# Minibinder substitutions against dihydrofolate reductase

A phenylalanine on one of the target's helices stood out in this site, where both helices of a 70-residue minibinder leaned against it. The target was dihydrofolate reductase from a Gemmatimonadota bacterium. Every structure and binding effect described here was predicted by computation, not measured.

Target sequence: MRFRVYIAMSLDVYIATPDGAVDWLEPFFEEDYGYESFIREISCAVMGRVTYEQVLDFGEWPYPDHDVYVLSRSAIDGLPERAFAWSEEPEALVGRLEERKLDGDCWLIGGGQTIREFERLGYVDEYEVFVMPAFLGAGIPLFPSPFPAGALQLVSVMAWENGVVRLLYGRTLAGEQDPPTDGNQ

Starting binder sequence: QKFTKKEKRKTLMRSAKRMMKKMRRKAAKRAANGDATEETLRRSKSRMFQLLAWIIAALAAIDDDDDDDD

Predicted complex (target, then binder):
């Protein structure tokens, strides 16, 4: 099982305006960026409790066919059939998910504090980041500060005619996954 | 200008719902014009869920600063 981040950001690394608006994404959402391929690879998701409550406010639960772990220190009444409250440390959650032998990957929805903690522990396997050809100038950053320092391995780059770029980064494993020296520059 | 996390979540949800409404109106216009193929409808649905995925991730980034679930 791989733990994966899937998110859009501005070139200056914001996800929303200072007041929280996301309609800056409007010029870019008429394109197909491969969501069906992504979601088909996902068997479960992880989100915070407040995020879960806001997702319910959209109306219909969007993940009826996925296991969803909702991070909460307290019990949650009325969870969807495949949603589970989780109150333990990230290490225990990773162990639980690996024991379940689910056929697919885990989508780390977030938030940023959860992603930071998983990254600090070396548990984030992949970052799939869509960079919009826009500056927000100010806003809510994608990554909280401080964020764990480290190097990533480029897996692939894709670009669309509208100027959107997908960056796919993987985790660098010490000693066993160092890329060979490439004289082919 | 300072915004509370509750204000940011409210603005995010409002702007997200407005964008989704625009997407639904465009899909309906295509159907009314006879441009609704099975592939076109599938692509429109995929774009909607892709946007929803990005909105939910953005929402989660707002919520971490107020979330005391540690």

Each mutant was made from the incumbent, the best design up to that point, and compared with it. Substitutions always refer to the binder.

## E7I

Under E7I, interaction with the target was predicted to be essentially unaffected. The glutamate, in binder helix 1, had only grazed target D19, and isoleucine did the same. Removing a negative charge near an aspartate might have eased repulsion, but this position was probably too peripheral to matter. The starting design remained the incumbent.

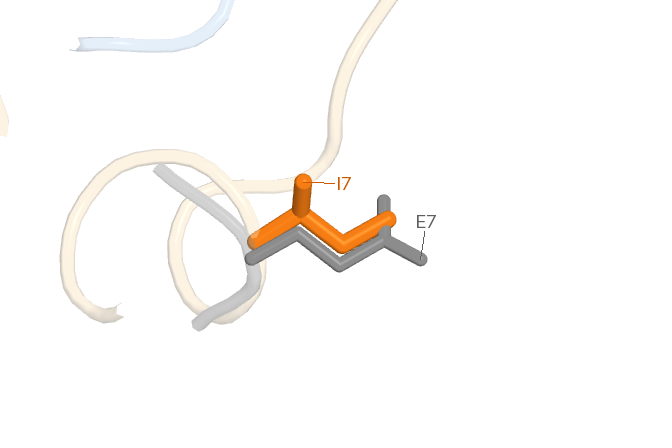
E7I, with no target residue near enough to draw; close-ups show the old side chain in gray, the new one in orange and target residues in blue. Each close-up shows one of several predicted models, with close polar atoms joined by dashes; some don't hold up in repeat predictions, and the text doesn't count them.

## S15F+S46V+L59S

S15F+S46V+L59S made the binder inferior to the incumbent in predicted binding. In helix 1, phenylalanine at 15 lost the serine's hydrogen bond to the backbone of target V22. In helix 2, valine at 46 added contact with target Y35, while serine at 59 traded leucine's packing against target T51 and Q54 for a hydrogen bond to Q54. The salt bridge from binder R18 to target D23 also disappeared. Any of these losses could have contributed.

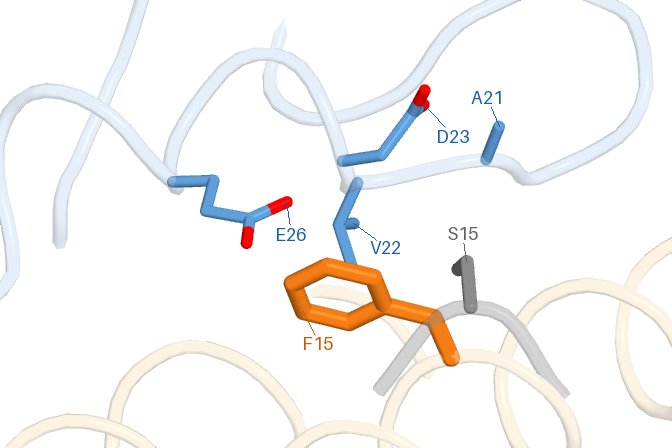
S15F with target A21, V22, D23 and E26.

## K8P

K8P was expected to leave the binder holding the target less tightly. The helix 1 lysine had rested against target D19 and I140, whereas proline reached only D19. Binder F3 also lost target D19, and binder M20 lost target F58. Proline lacks the backbone NH used in helical hydrogen bonding, so a disturbed helix may explain these wider losses.

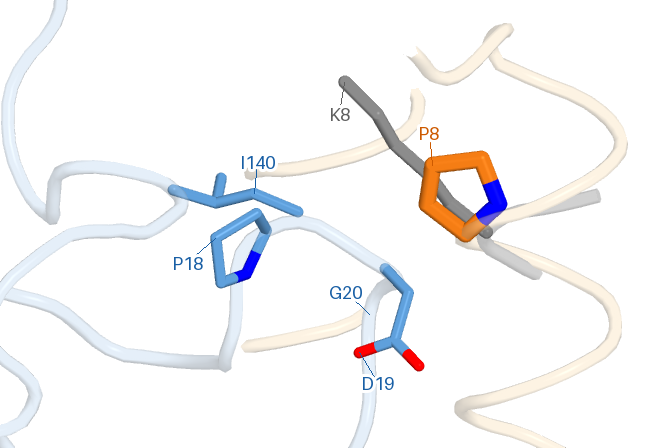
K8P with target P18, D19, G20 and I140.

## A53V

In silico, the affinity of A53V was on par with the incumbent's. Like alanine, valine at this helix 2 position sat against target Y6, Y35 and W107. The aromatic pocket apparently had room for a slightly larger side chain without rewarding it.

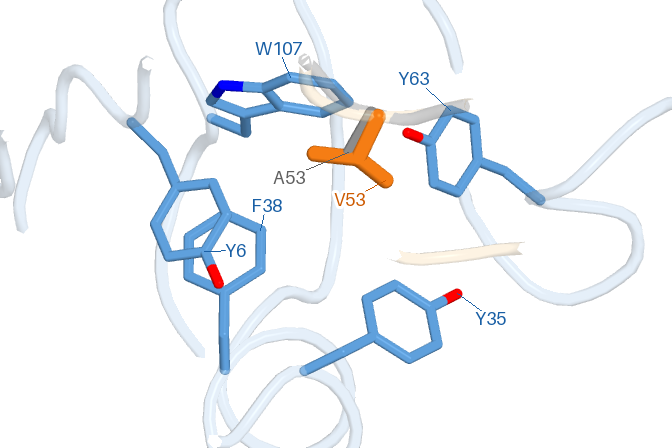
A53V with target Y6, Y35, F38, Y63 and W107.

## S46W+Q50R+L59H

Under S46W+Q50R+L59H, all in helix 2, the modelled interaction was strongly disfavoured. Tryptophan at 46 met only target E36, as serine had. Glutamine at 50 had hydrogen-bonded to the backbone of target E31 and Y33, and arginine shifted that bonding to F29, E31 and D32. Histidine at 59 left target T51 for V50 and hydrogen-bonded to Q54, while binder A53 lost target Y6. The bulkier residues may have unseated the helix, but none was tested alone.

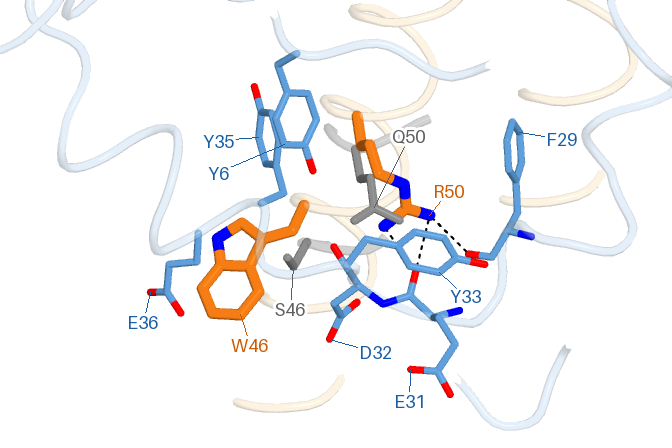
Q50R and S46W with target Y6, F29, E31, D32, Y33, Y35 and E36.

## K17Y

In predicted binding, K17Y left the binder level with the incumbent. The helix 1 lysine had formed a salt bridge with target D57 and touched F58, whereas tyrosine made no lasting contact. The bridge was probably worth little, as is common when water competes for both charges.

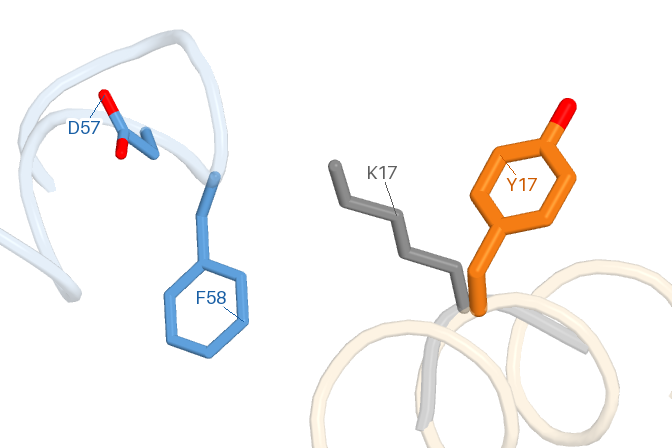
K17Y with target D57 and F58.

## K17H

K17H was predicted to bind about as tightly as the incumbent. Histidine kept the contact with target F58 and replaced the salt bridge with a hydrogen bond to the backbone of target D57. Together with K17Y, this suggested a position that accepted quite different chemistries.

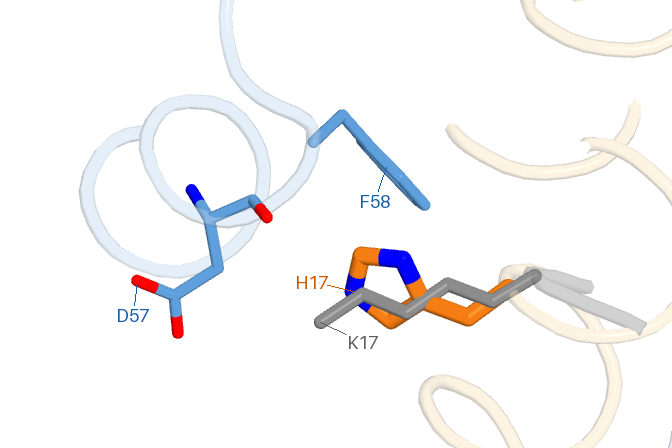
K17H with target D57 and F58.

## M19L

The computed affinity of M19L improved over the incumbent's. In helix 1, methionine had touched target V22, D23, L25, E26 and F29, and leucine kept V22, E26 and F29. The contacts alone did not explain the gain. Leucine favours helices and has less flexibility to lose on binding, so it may have covered the hydrophobic part of this patch at lower cost. M19L was carried forward as the new incumbent.

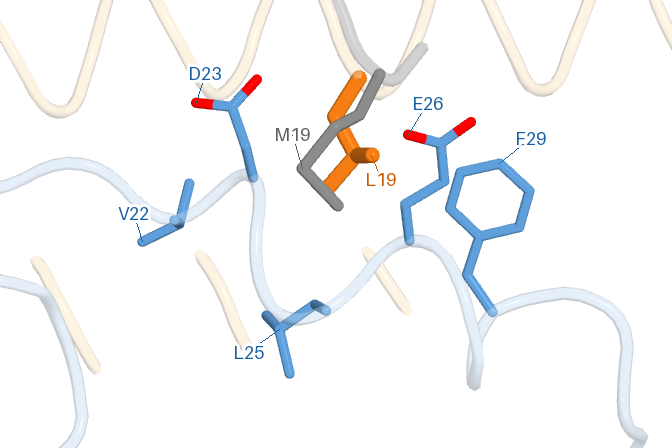
M19L with target V22, D23, L25, E26 and F29.

## D63N

Under D63N, the predicted interaction was about the same. The aspartate at the end of helix 2 had no persistent target contact in the M19L incumbent. Asparagine touched target V50 and hydrogen-bonded to T51 and Q54, while binder R9 lost target Q54. The new bonds may have done little more than replace bonds to water, and the substitution was not kept.

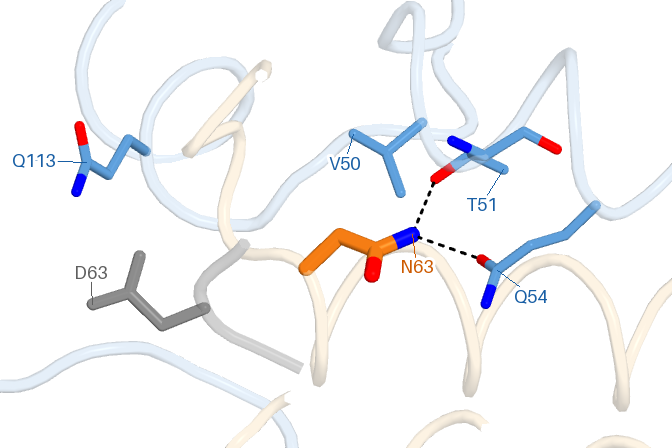
D63N with target V50, T51, Q54 and Q113.

## L12V+I56R+A60P

L12V+I56R+A60P made the binder far inferior to the incumbent in modelled binding. Position 12 in helix 1 shifted from target V22 to G20. In helix 2, isoleucine at 56 had nestled among target V55, Y63 and I109; arginine lost I109, touched V55 and P62, and hydrogen-bonded to Y63. Proline at 60 also lost target I109, lying against T51, G110 and G111. A charge in a hydrophobic pocket and a proline within a helix were both plausible causes, though their effects could not be separated.

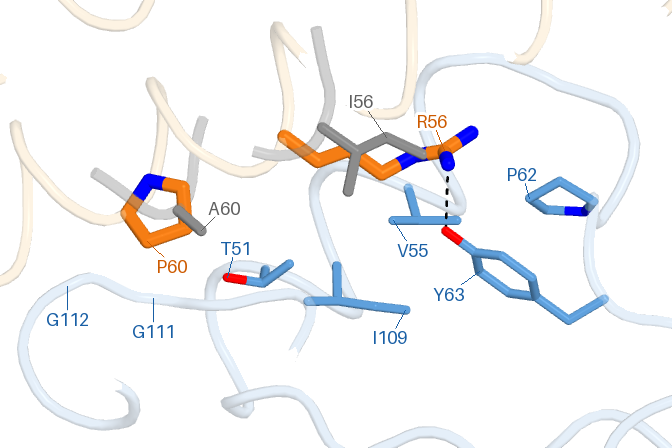
I56R and A60P with target T51, V55, P62, Y63, I109, G111 and G112.

## F49D

F49D was expected to leave binding about as tight as before. The helix 2 phenylalanine had lain against target Y35 and P62, and aspartate kept only Y35. Tolerance of so drastic a swap suggested a rim position, where a carboxylate could stay in water.

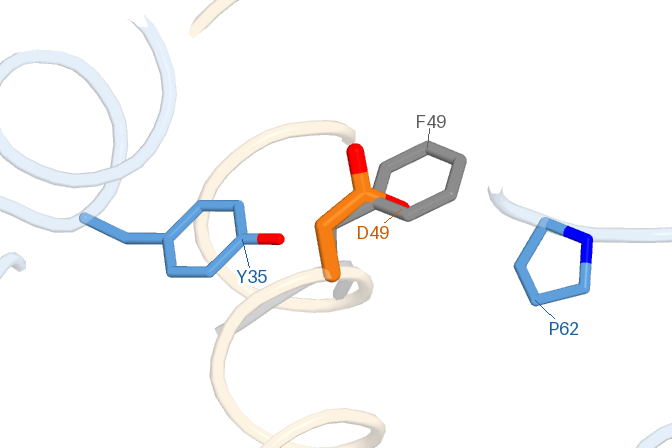
F49D with target Y35 and P62.

## L52D

In silico, the affinity of L52D declined sharply relative to the incumbent's. Leucine in helix 2 had covered target F58 and P62, but aspartate scarcely reached F58. Helix 1 lost contacts too, with binder M13, K17 and M20 giving up interactions with target Q54, D57 and F58, respectively. A short, charged side chain probably disrupted the hydrophobic cluster that both helices formed around target F58.

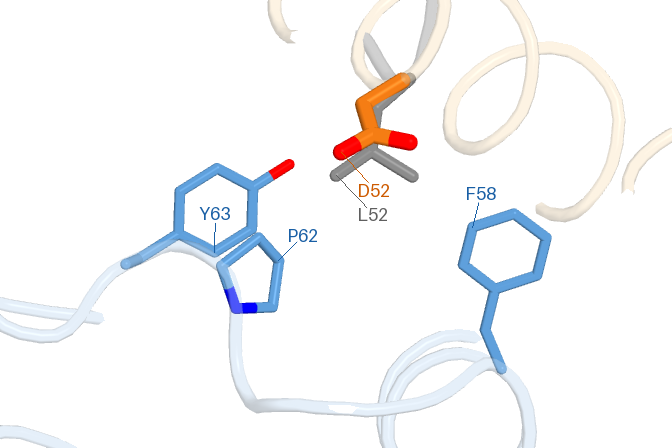
L52D with target F58, P62 and Y63.

## A57G

Under A57G, the computed interaction was largely unaffected. The helix 2 alanine had rested its methyl group on target I7, which glycine only brushed. That small contact seemed dispensable, and the helix apparently tolerated the extra flexibility.

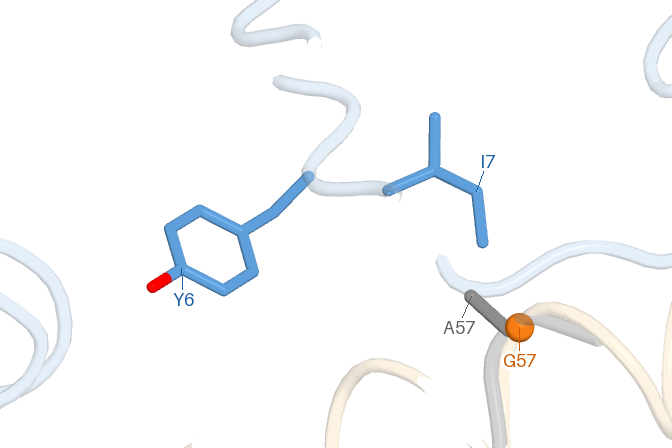
A57G with target Y6 and I7.

## K22L+K26R+A61I

K22L+K26R+A61I made the binder superior to the incumbent in predicted binding. In helix 1, leucine at 22 gave up a salt bridge to target E26 but still touched that residue and added F29. Arginine at 26 took over the bridge to target E26, where lysine had touched E30. In helix 2, alanine at 61 had reached only target I15, while isoleucine also met I7 and L142. Binder D63 and D64 gained hydrogen bonds to target T51 and Q113, respectively.

Fuller hydrophobic packing with a salt bridge preserved was a likely explanation, although no single substitution could be credited. All three joined M19L in the new incumbent.

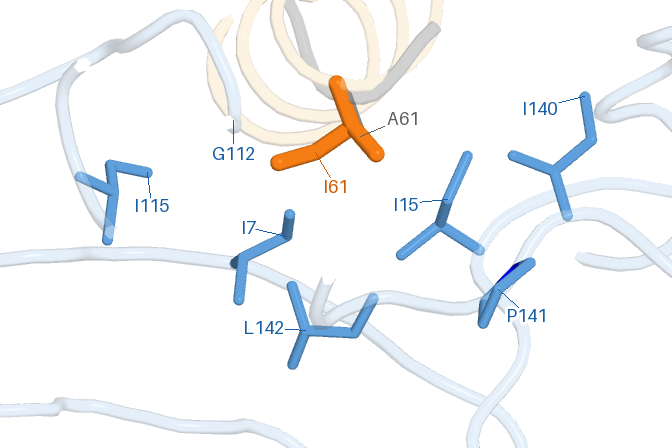
A61I with target I7, I15, G112, I115, I140, P141 and L142.

## W54F

W54F was predicted to bind roughly as tightly as the new incumbent. The helix 2 tryptophan occupied a pocket lined by target Y6, I7, A8, Y33, F130 and M132, and phenylalanine retained all but M132. The smaller aromatic ring appeared sufficient, but tryptophan stayed.

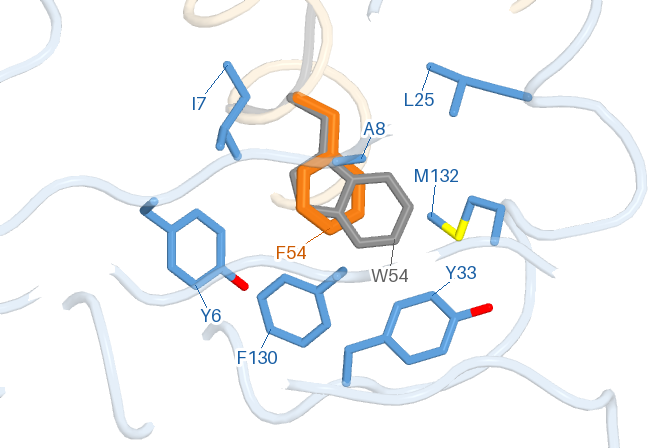
W54F with target Y6, I7, A8, L25, Y33, F130 and M132.

## S15T

The modelled affinity of S15T was on par with the incumbent's. Threonine preserved the hydrogen bond from helix 1 to the backbone of target V22, kept contact with A21 and added D23. Either small hydroxyl-bearing residue seemed able to do the job, whereas the earlier phenylalanine had lost this bond.

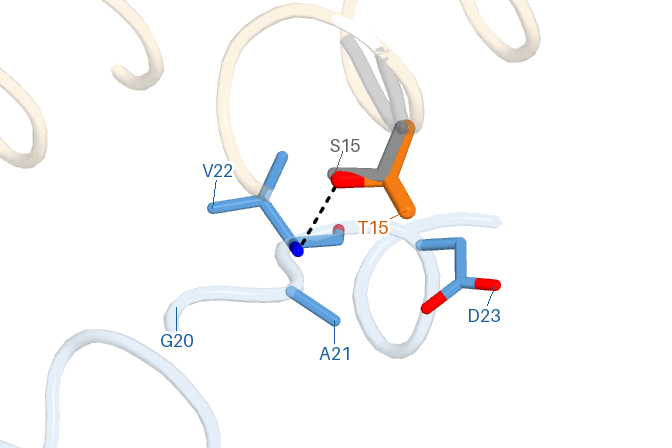
S15T with target G20, A21, V22 and D23.

## M20I+D63N+D65L

Under M20I+D63N+D65L, the predicted interaction changed little. Isoleucine at 20 in helix 1 touched target F58, as methionine had. At 63, asparagine kept a hydrogen bond to target T51 but exchanged the one to its backbone for a bond to Q54. In the loop after helix 2, aspartate at 65 had hydrogen-bonded to target G111 and T114, while leucine merely skimmed Q113. Either those bonds were worth little or the other changes offset their loss.

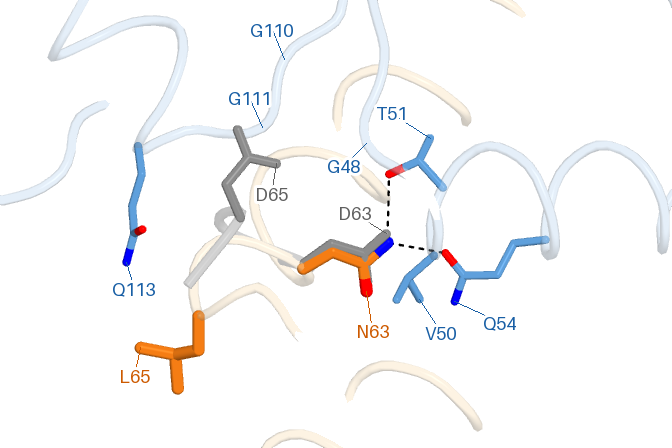
D63N and D65L with target G48, V50, T51, Q54, G110, G111 and Q113.

## K8S+L59Y+D70K

In computed binding, K8S+L59Y+D70K left the binder level with the incumbent. Serine at 8 in helix 1 kept only a faint version of lysine's contacts with target D19 and I140. Tyrosine at 59 in helix 2 retained target T51 and Q54 and added V50. Neither residue at 70, the tip of the tail, engaged the target steadily. The result hinted that K8P had suffered more from proline than from losing lysine, although compensation here could not be excluded.

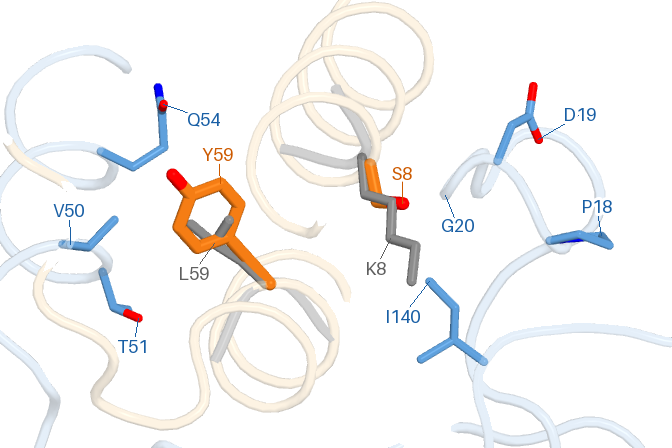
L59Y and K8S with target P18, D19, G20, V50, T51, Q54 and I140.

## M19L+K22L+K26R+A61I

The best design overall carried M19L+K22L+K26R+A61I. It was predicted to bind far better than the starting design, and its interface was modelled with confidence.

Final binder sequence: QKFTKKEKRKTLMRSAKRLMKLMRRRAAKRAANGDATEETLRRSKSRMFQLLAWIIAALAIIDDDDDDDD

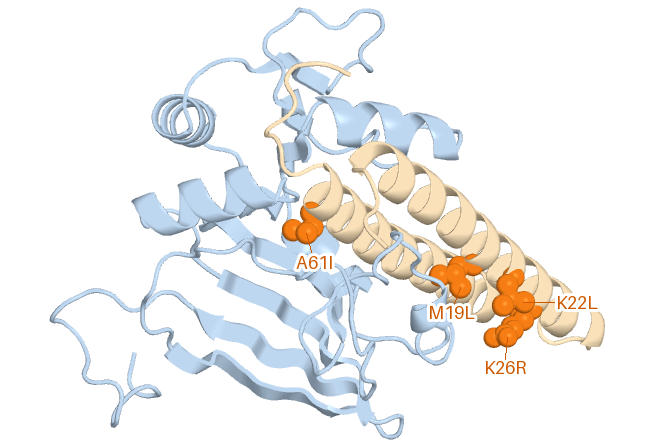
The whole final complex, with the target in pale blue, the binder in pale orange and side chains that differ from the start as orange spheres.

## What this target wants from a binder

The predictions favoured a hydrophobic face on binder helix 2, with leucine at 52 against target F58 and P62 as the clearest requirement. Alanine or valine served at binder position 53, and tryptophan or phenylalanine at 54. Combined mutants, which were weaker evidence, pointed to isoleucine at 56 and 61 for the target's hydrophobic pockets, and to leucine or tyrosine at 59.

On helix 1, the predictions favoured leucine at 19 beside target V22 and F29, and accepted serine or threonine at 15 to bond with the target backbone. Leucine at 22 and arginine at 26, around target F29 and E26, were favoured as a set with isoleucine at 61. Binder positions 7, 17, 49, 57 and 63 tolerated the substitutions tried, and extra hydrogen bonds did not reliably improve predicted affinity.

The clearest things to avoid in the binder were aspartate at 52 and proline at 8. Arginine at 56 with proline at 60, bulky residues at 46 and 50, phenylalanine at 15, and serine or histidine at 59 were also suspect, though each appeared only within a disfavoured combination.